Biochemist: The target is bacterial 6-carboxy-5,6,7,8-tetrahydropterin synthase.

Target sequence: MIIYQHFTFDAAHFLPHVPEGHKCRNLHGHTYHLTLYITGDVLEQEGWILDFSDLKAIVAPVIGMLDHTLLNNIEGLENPTAELLATWIWKKVKPLLPGLKKIELKETPSSGVIYEGE

Starting minibinder: LLEEAKELMDEFAEQILETDDLDEVPDIGIAADVLFKQKFGGLDEEEYRRLRQEAFEYLIEQLPEDKRRELERWARRKGIIN

The two are predicted to dock like this:
């Protein structure tokens, strides 16, 4: 059984290692769409893996570190590609939600990253 | 405060005018909103909201019609302007 929860946040970044003249070298932003996929046992009394309200409350501080920030100023996100941002999010969330199985991070409606941990 | 916010918006207006891709206009708008919060986020909620709306209306007003419509649509969706 896998449950999921969607989050959004707005953040700005630039990619300092792309070729000179590349548009991503300029400051720009995205509305990021983050989906967390969590597994666990369905609890016998409640009938859920966990309360979605608790899930949101646990993850909210991590979203708060990212929302309306320049990602490049965050330690560990000096080169904030979608791949590296996904890894950073995993490292922050996994200790708080041990059942985290997968994340999906989208920069646009049609493109994103799936990360399952390593 | 408002003059300082307009100076910030002028920088983003330049960036929007330089792009040939209308899809980039909301992305630049998001960057403007992020930097606006970094600079003015210490204001109380009501003052912040008023200044933000005025700043983005000023930014939008400077743009040619195609870019203005794109940024205006995005700003309404975000609740920045009415």
């Amino acid at each position: 059984m896998i449950i999921y929860q969607h989050f959004t946040f707005d953040a700005a970044h630039f990619l300092p290692h792309v070729p000179e003249g590349h548009k991503c070298r300029n400051l720009h932003g995205h509305t990021y769409h983050l989906t967390l996929y969590i597994t666990g046992d369905v609890l016998e009394q409640e009938g859920w893996i966990l309360d979605f309200s608790d899930l949101k409350a646990i993850v909210a501080p991590v979203i708060g570190m990212l929302d309306h920030t320049l990602l490049n100023n965050i330690e560990g996100l000096e080169n904030p590609t979608a791949e590296l941002l996904a890894t950073w999010i995993w490292k922050k969330v996994k200790p708080l939600l041990p059942g985290l199985k997968k994340i999906e991070l989208k920069e646009t409606p049609s493109s994103g990253v799936i990360y399952e941990g390593e | 405060l408002l003059e300082e916010a307009k100076e910030l918006m002028d920088e983003f207006a330049e960036q929007i005018l330089e792009t040939d891709d209308l899809d980039e206009v909301p992305d630049i708008g998001i960057a403007a909103d992020v930097l606006f919060k970094q600079k003015f986020g210490g204001l109380d909620e009501e003052e912040y909201r008023r200044l933000r709306q005025e700043a983005f209306e000023y930014l939008i007003e400077q743009l040619p019609e195609d870019k203005r419509r794109e940024l205006e649509r995005w700003a309404r969706r975000k609740g920045i302007i009415n």

Structural biologist: All the structures and binding outcomes here are computed predictions, not measurements.

Biochemist: What verdict would you give the binder mutation K37→Y?

Structural biologist: Favourable; predicted binding goes up. On the binder's second helix, lysine and tyrosine both rest against target H68. A flat aromatic ring probably makes a better partner for histidine than a flexible, charged chain. This variant becomes the current lead.

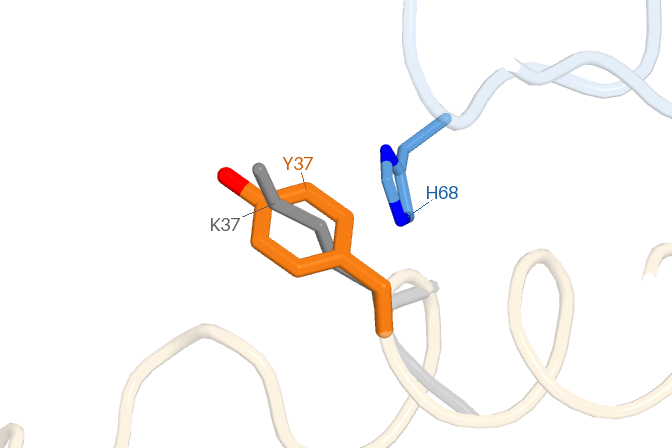
K37→Y beside target H68, with the old side chain gray, the new one orange and target residues blue. Here and below, any dashes link polar atoms that lie close in one sampled model; some don't hold up in repeat predictions, and the text doesn't count them.

Biochemist: If Q15→R were made, would binding suffer?

Structural biologist: No, it is predicted to hold about steady. Q15, on the first helix, hydrogen-bonds to the backbone of target L27. Arginine keeps that bond and adds contact with target N26, but binder E24 loses its salt bridge to target K23. The gain and loss may cancel, and glutamine stays.

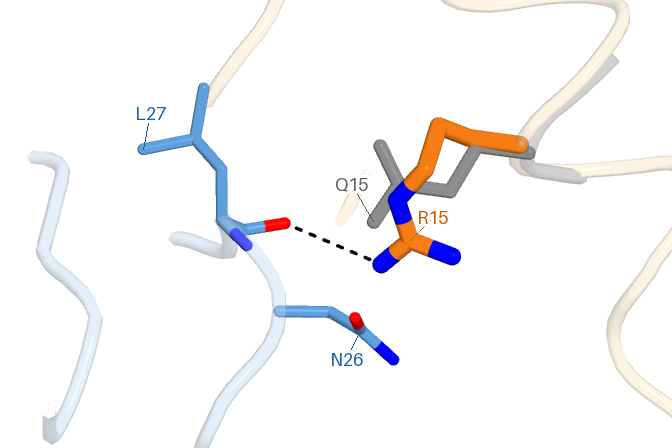
Q15→R with target N26 and L27.

Biochemist: What does D33→W do to binding?

Structural biologist: It greatly weakens predicted binding. D33, on the second helix, lies near target D10, so removing one of two neighbouring negative charges might seem helpful. But tryptophan only grazes target H68, and binder Q38 loses its hydrogen bond to that histidine's backbone. The large ring probably unsettles the helix while offering little in return.

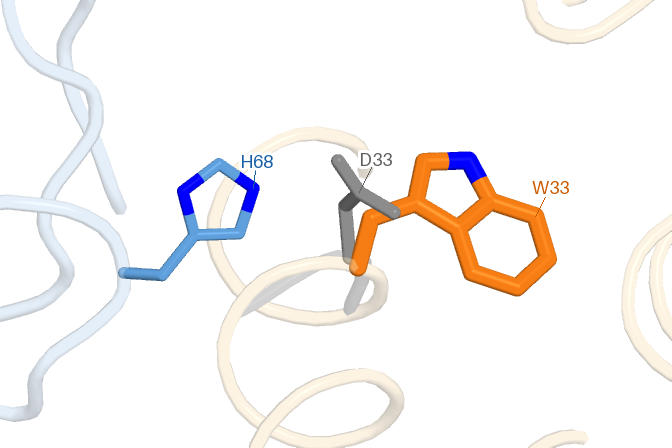
D33→W near target H68.

Biochemist: I only have budget for variants that improve binding. Does E65→P qualify?

Structural biologist: It doesn't; modelled binding is essentially flat. This position is in the binder's fourth helix, and neither residue makes a lasting contact with the target. Proline can disrupt a helix, but no cost shows at the interface.

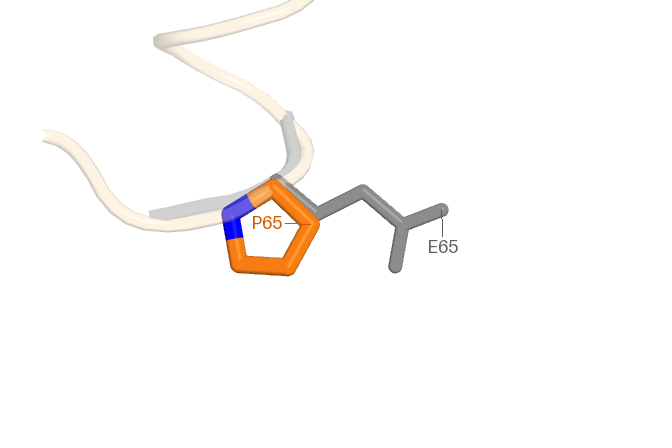
E65→P, with no target residue close enough to be drawn.

Biochemist: How would you judge Y37→Q?

Structural biologist: Unfavourable; predicted binding goes down. Glutamine still lies against target H68, and the variant falls behind even though binder D33 is no longer close to the like charge of target D10. Lysine, glutamine and tyrosine all reach the histidine, so the ring's broad, rigid face is the likely advantage. Tyrosine stays.

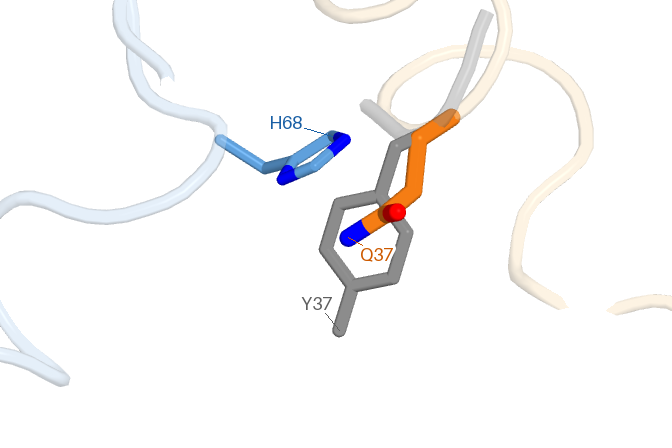
Y37→Q beside target H68.

Biochemist: Would binding suffer with A31→H?

Structural biologist: Yes, severely, according to the prediction. A31, on the second helix, nestles against target L27 and H28. Histidine touches both too, but binder F12 and Q15 lose their hold on target L27, and the salt bridge from binder D21 to target K23 breaks. Binder I30 gains contact with target T31, which suggests the extra bulk shifts the whole binder.

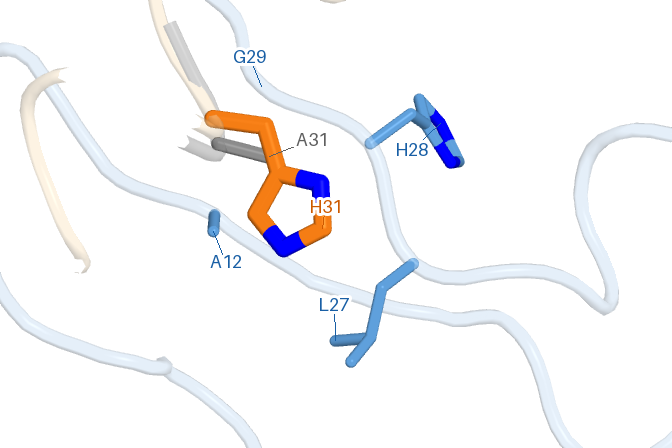
A31→H among target A12, L27, H28 and G29.

Biochemist: What is the effect of A31→G?

Structural biologist: It weakens predicted binding. Where alanine fits snugly against target L27 and H28, glycine merely brushes them, along with target A12 and G29. The methyl group apparently fills a small space, and glycine also tends to make a helix less stable. Alanine stays.

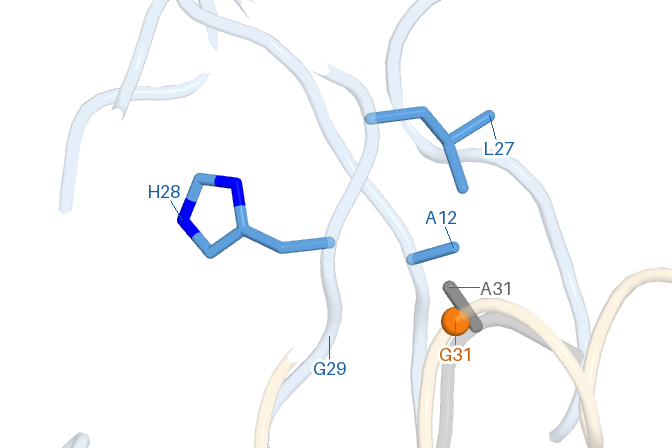
A31→G among target A12, L27, H28 and G29.

Biochemist: Does E24→F earn a place in my budget?

Structural biologist: It does; predicted binding goes up. Early in the second helix, E24 lies along target K23 and forms a salt bridge with it. Phenylalanine gives up the charge pairing but contacts both K23 and target H28, while binder D27 also settles against H28. Covering the lysine's hydrocarbon stem and the histidine ring seems worth more than that salt bridge. The current lead is now K37→Y/E24→F.

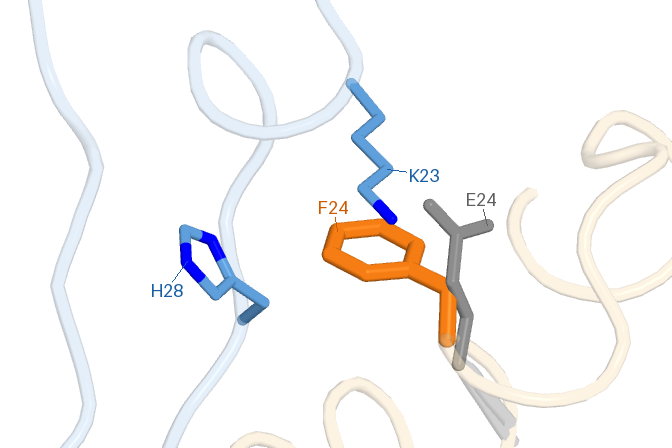
E24→F with target K23 and H28.

Biochemist: What is your verdict on F24→N?

Structural biologist: Unfavourable; modelled binding drops. Asparagine hydrogen-bonds to target K23 but loses the ring's packing against K23 and H28. Binder D21 also loses its salt bridge to K23, and binder D27 its contact with H28. A short polar group seems a poor substitute for a broad nonpolar surface.

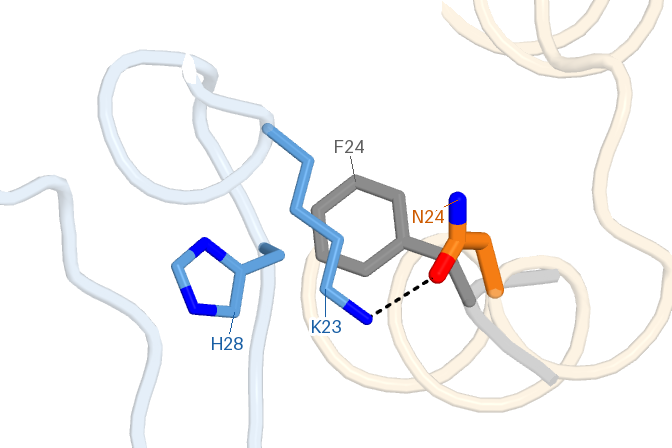
F24→N with target K23 and H28.

Biochemist: If V34→R were made, would binding suffer?

Structural biologist: Yes, the predicted result is far worse. V34 sits on the second helix, surrounded by target D10, A11, A12, H68 and T69. With arginine, the model cannot place the binder reliably, so I can't describe new contacts. A long, charged chain probably has no room there, despite the acidic D10 nearby.

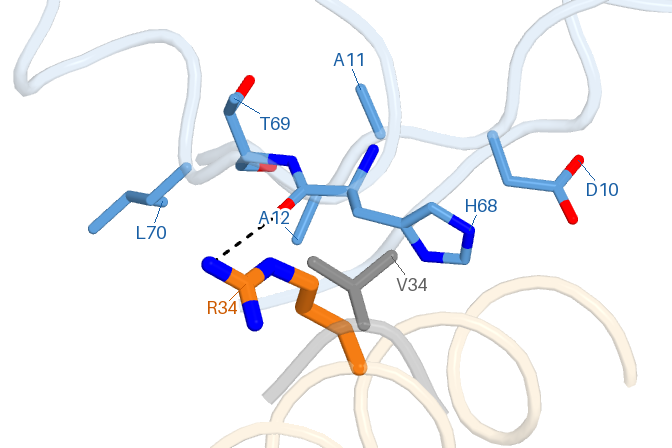
V34→R with target D10, A11, A12, H68, T69 and L70.

Biochemist: What does D27→Y do to binding?

Structural biologist: Nothing notable; predicted binding holds steady. Binder D27, on the second helix, touches target H28 and makes a backbone-to-backbone hydrogen bond with target G29. Tyrosine preserves both and adds contact with target H30, without apparent benefit. Aspartate stays.

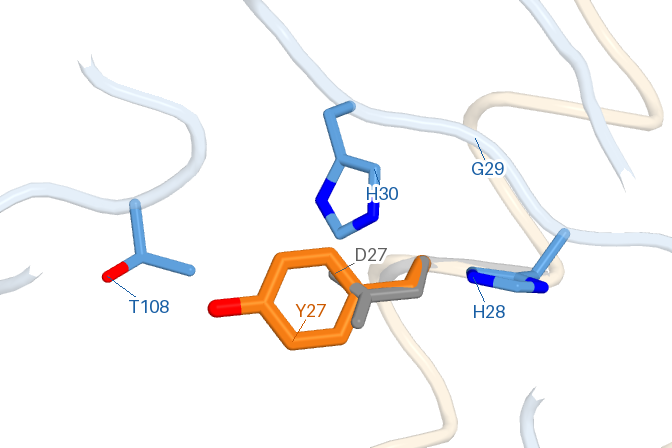
D27→Y with target H28, G29, H30 and T108.

Biochemist: Does D27→N qualify as an improvement?

Structural biologist: It doesn't; predicted binding barely moves. Asparagine loses the packing on target H28 but adds hydrogen bonds to target H30 and the backbone of target G29. All three residues tried here keep the backbone-to-backbone bond, which may explain why the side chain matters so little.

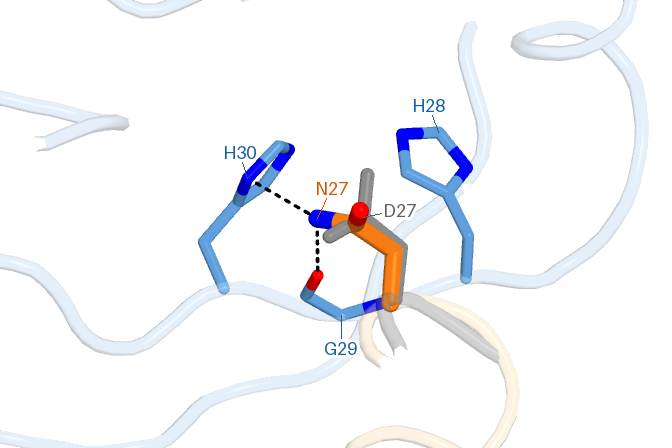
D27→N with target H28, G29 and H30.

Biochemist: What verdict would you give F24→Y?

Structural biologist: Unfavourable; predicted binding goes down. Tyrosine still lies against target K23 and H28 and even adds a hydrogen bond to the K23 backbone, although binder D27 loses contact with H28. The contacts don't fully explain the drop. Perhaps accommodating the hydroxyl costs more than its bond returns. Phenylalanine stays.

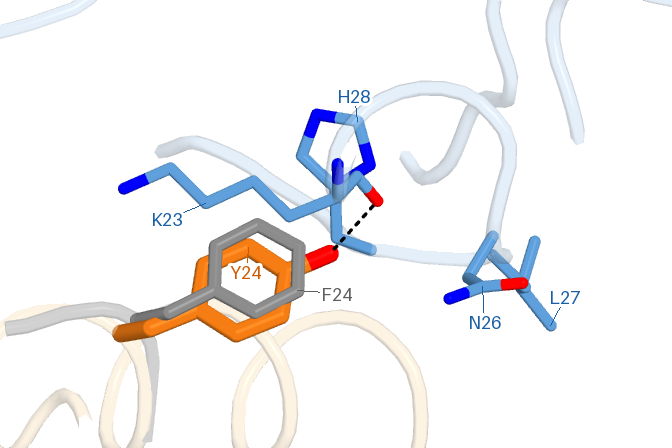
F24→Y with target K23, N26, L27 and H28.

Biochemist: Would V34→I hurt binding?

Structural biologist: Yes, it is predicted to. Isoleucine touches the same target residues as valine: D10, A11, A12, H68 and T69. However, binder K78, on the fourth helix, loses a hydrogen bond to target T31, and binder D33 moves away from target D10. I infer that the site is tight enough for one extra carbon to nudge the binder outward.

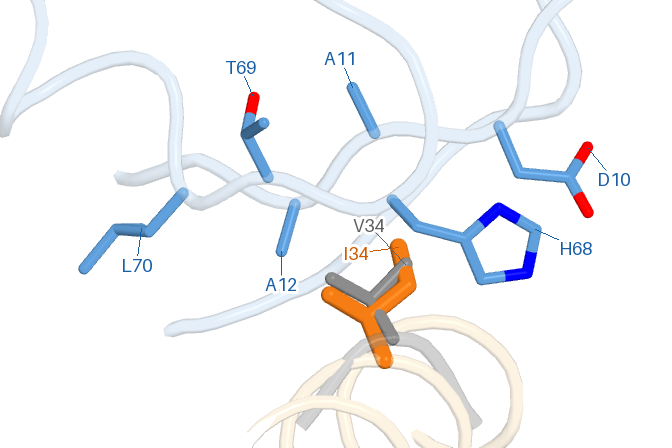
V34→I with target D10, A11, A12, H68, T69 and L70.

Biochemist: How does F12→M affect binding?

Structural biologist: Hardly at all in the prediction. F12, on the first helix, leans on target L27. Methionine only skims that leucine, and binder Q15 loses its hydrogen bond to the L27 backbone. Neither interaction appears essential, but nothing is gained, so the current lead stands.

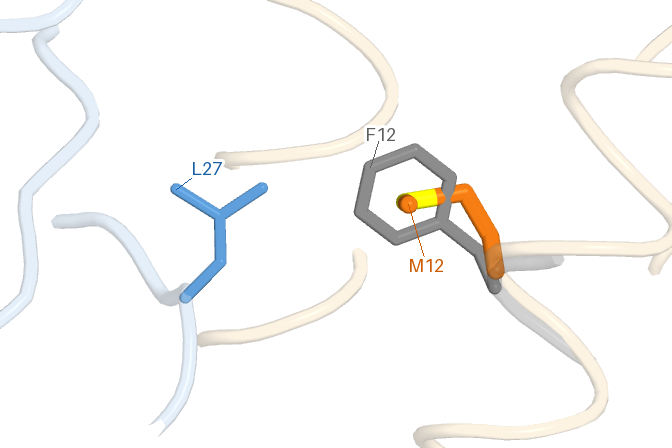
F12→M beside target L27.

Biochemist: Should my budget stretch to F12→W?

Structural biologist: No; modelled binding is about level. Tryptophan rests on target L27 as phenylalanine does, and its larger ring finds no additional partner. This position seems to tolerate a range of sizeable hydrophobic side chains. Phenylalanine stays.

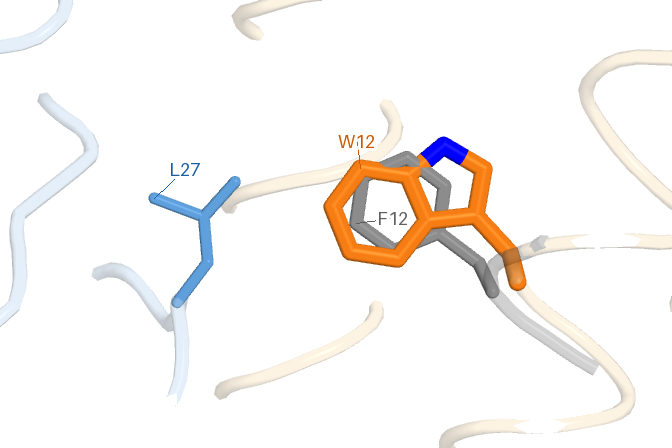
F12→W beside target L27.

Biochemist: How would you rate A31→Q?

Structural biologist: Very unfavourable; predicted binding falls sharply. No trustworthy bound arrangement emerges, so what replaces alanine's contacts with target L27 and H28 is uncertain. Taken with histidine and glycine, this suggests a space that suits a methyl group and cannot take a larger polar side chain, even a flexible one.

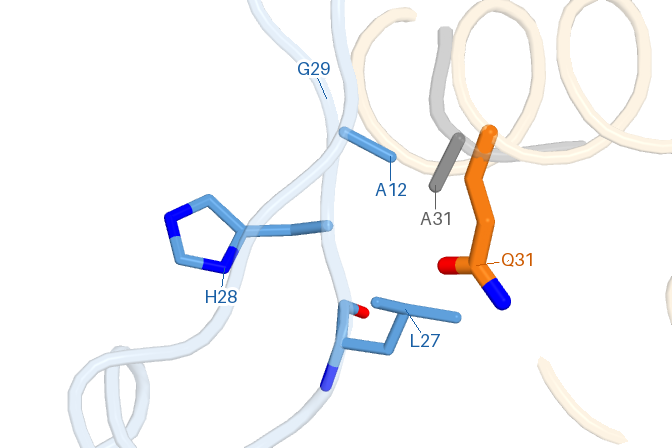
A31→Q with target A12, L27, H28 and G29.

Biochemist: If Q15→R were made now, with F24 in place, would binding suffer?

Structural biologist: No, predicted binding actually improves. Arginine replaces glutamine's hydrogen bond to the backbone of target L27 with packing against that leucine, while binder L35 loses its own contact there. Those changes don't clearly account for the gain. Earlier, this mutation came with the loss of the E24 salt bridge, and with F24 there is no such bridge to lose, which may matter. The current lead becomes K37→Y/E24→F/Q15→R.

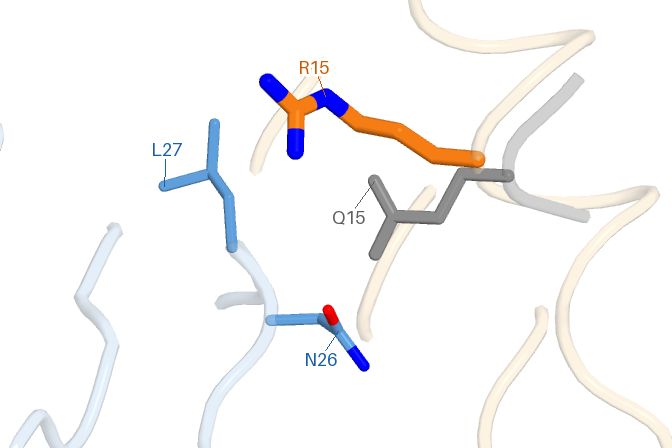
Q15→R with target N26 and L27.

Biochemist: What does F24→V do to binding?

Structural biologist: It weakens predicted binding. Valine keeps contact with target K23 but no longer reaches target H28, and a new contact between binder I30 and target D10 does not make up for it. Being hydrophobic is apparently not enough without the ring's reach. Phenylalanine stays.

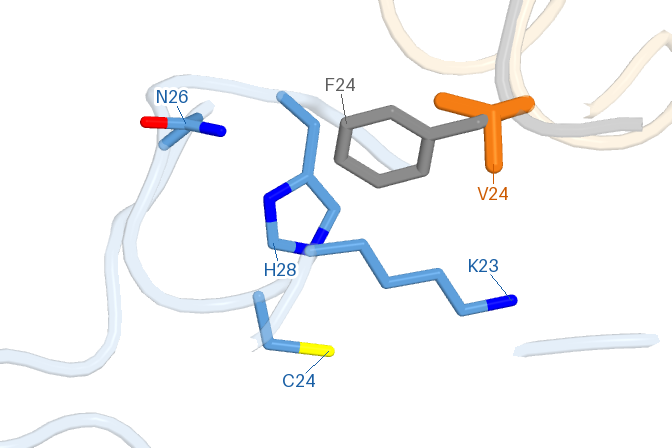
F24→V with target K23, C24, N26 and H28.

Biochemist: Which design comes out best overall?

Structural biologist: The one carrying Q15→R/E24→F/K37→Y. It is predicted to bind far better than the starting design, and its interface is modelled with confidence.

Final sequence: LLEEAKELMDEFAERILETDDLDFVPDIGIAADVLFYQKFGGLDEEEYRRLRQEAFEYLIEQLPEDKRRELERWARRKGIIN

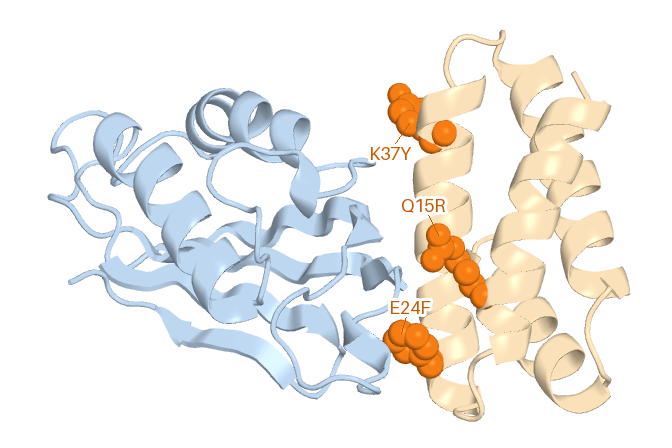
The whole final complex, with the target pale blue, the binder pale orange and the side chains that differ from the start as orange spheres.

Biochemist: So what does this target want from a binder?

Structural biologist: The predictions favour a second helix with small, closely fitting side chains in the middle and aromatic rings on either side. Alanine suits binder position 31, against target L27 and H28, and valine suits position 34, among target D10, A11, A12, H68 and T69. At position 24, they favour phenylalanine spanning target K23 and H28, and at position 37, tyrosine against target H68.

Around that core, arginine is favoured at binder position 15, against target L27, at least when F24 is present. Position 12 accepts phenylalanine, methionine or tryptophan, and position 27 keeps its backbone bond to target G29 with quite different side chains. The final model also has binder I30 against target G29 and H30, and salt bridges from binder D21 to target K23 and from binder K78 to target D10, though no variant tests those positions directly.

The predictions argue against larger side chains at 31 or 34, glycine at 31, tryptophan at 33, and shorter or more polar replacements for F24. On this surface, they favour a close fit over simply adding hydrogen bonds or removing a like charge.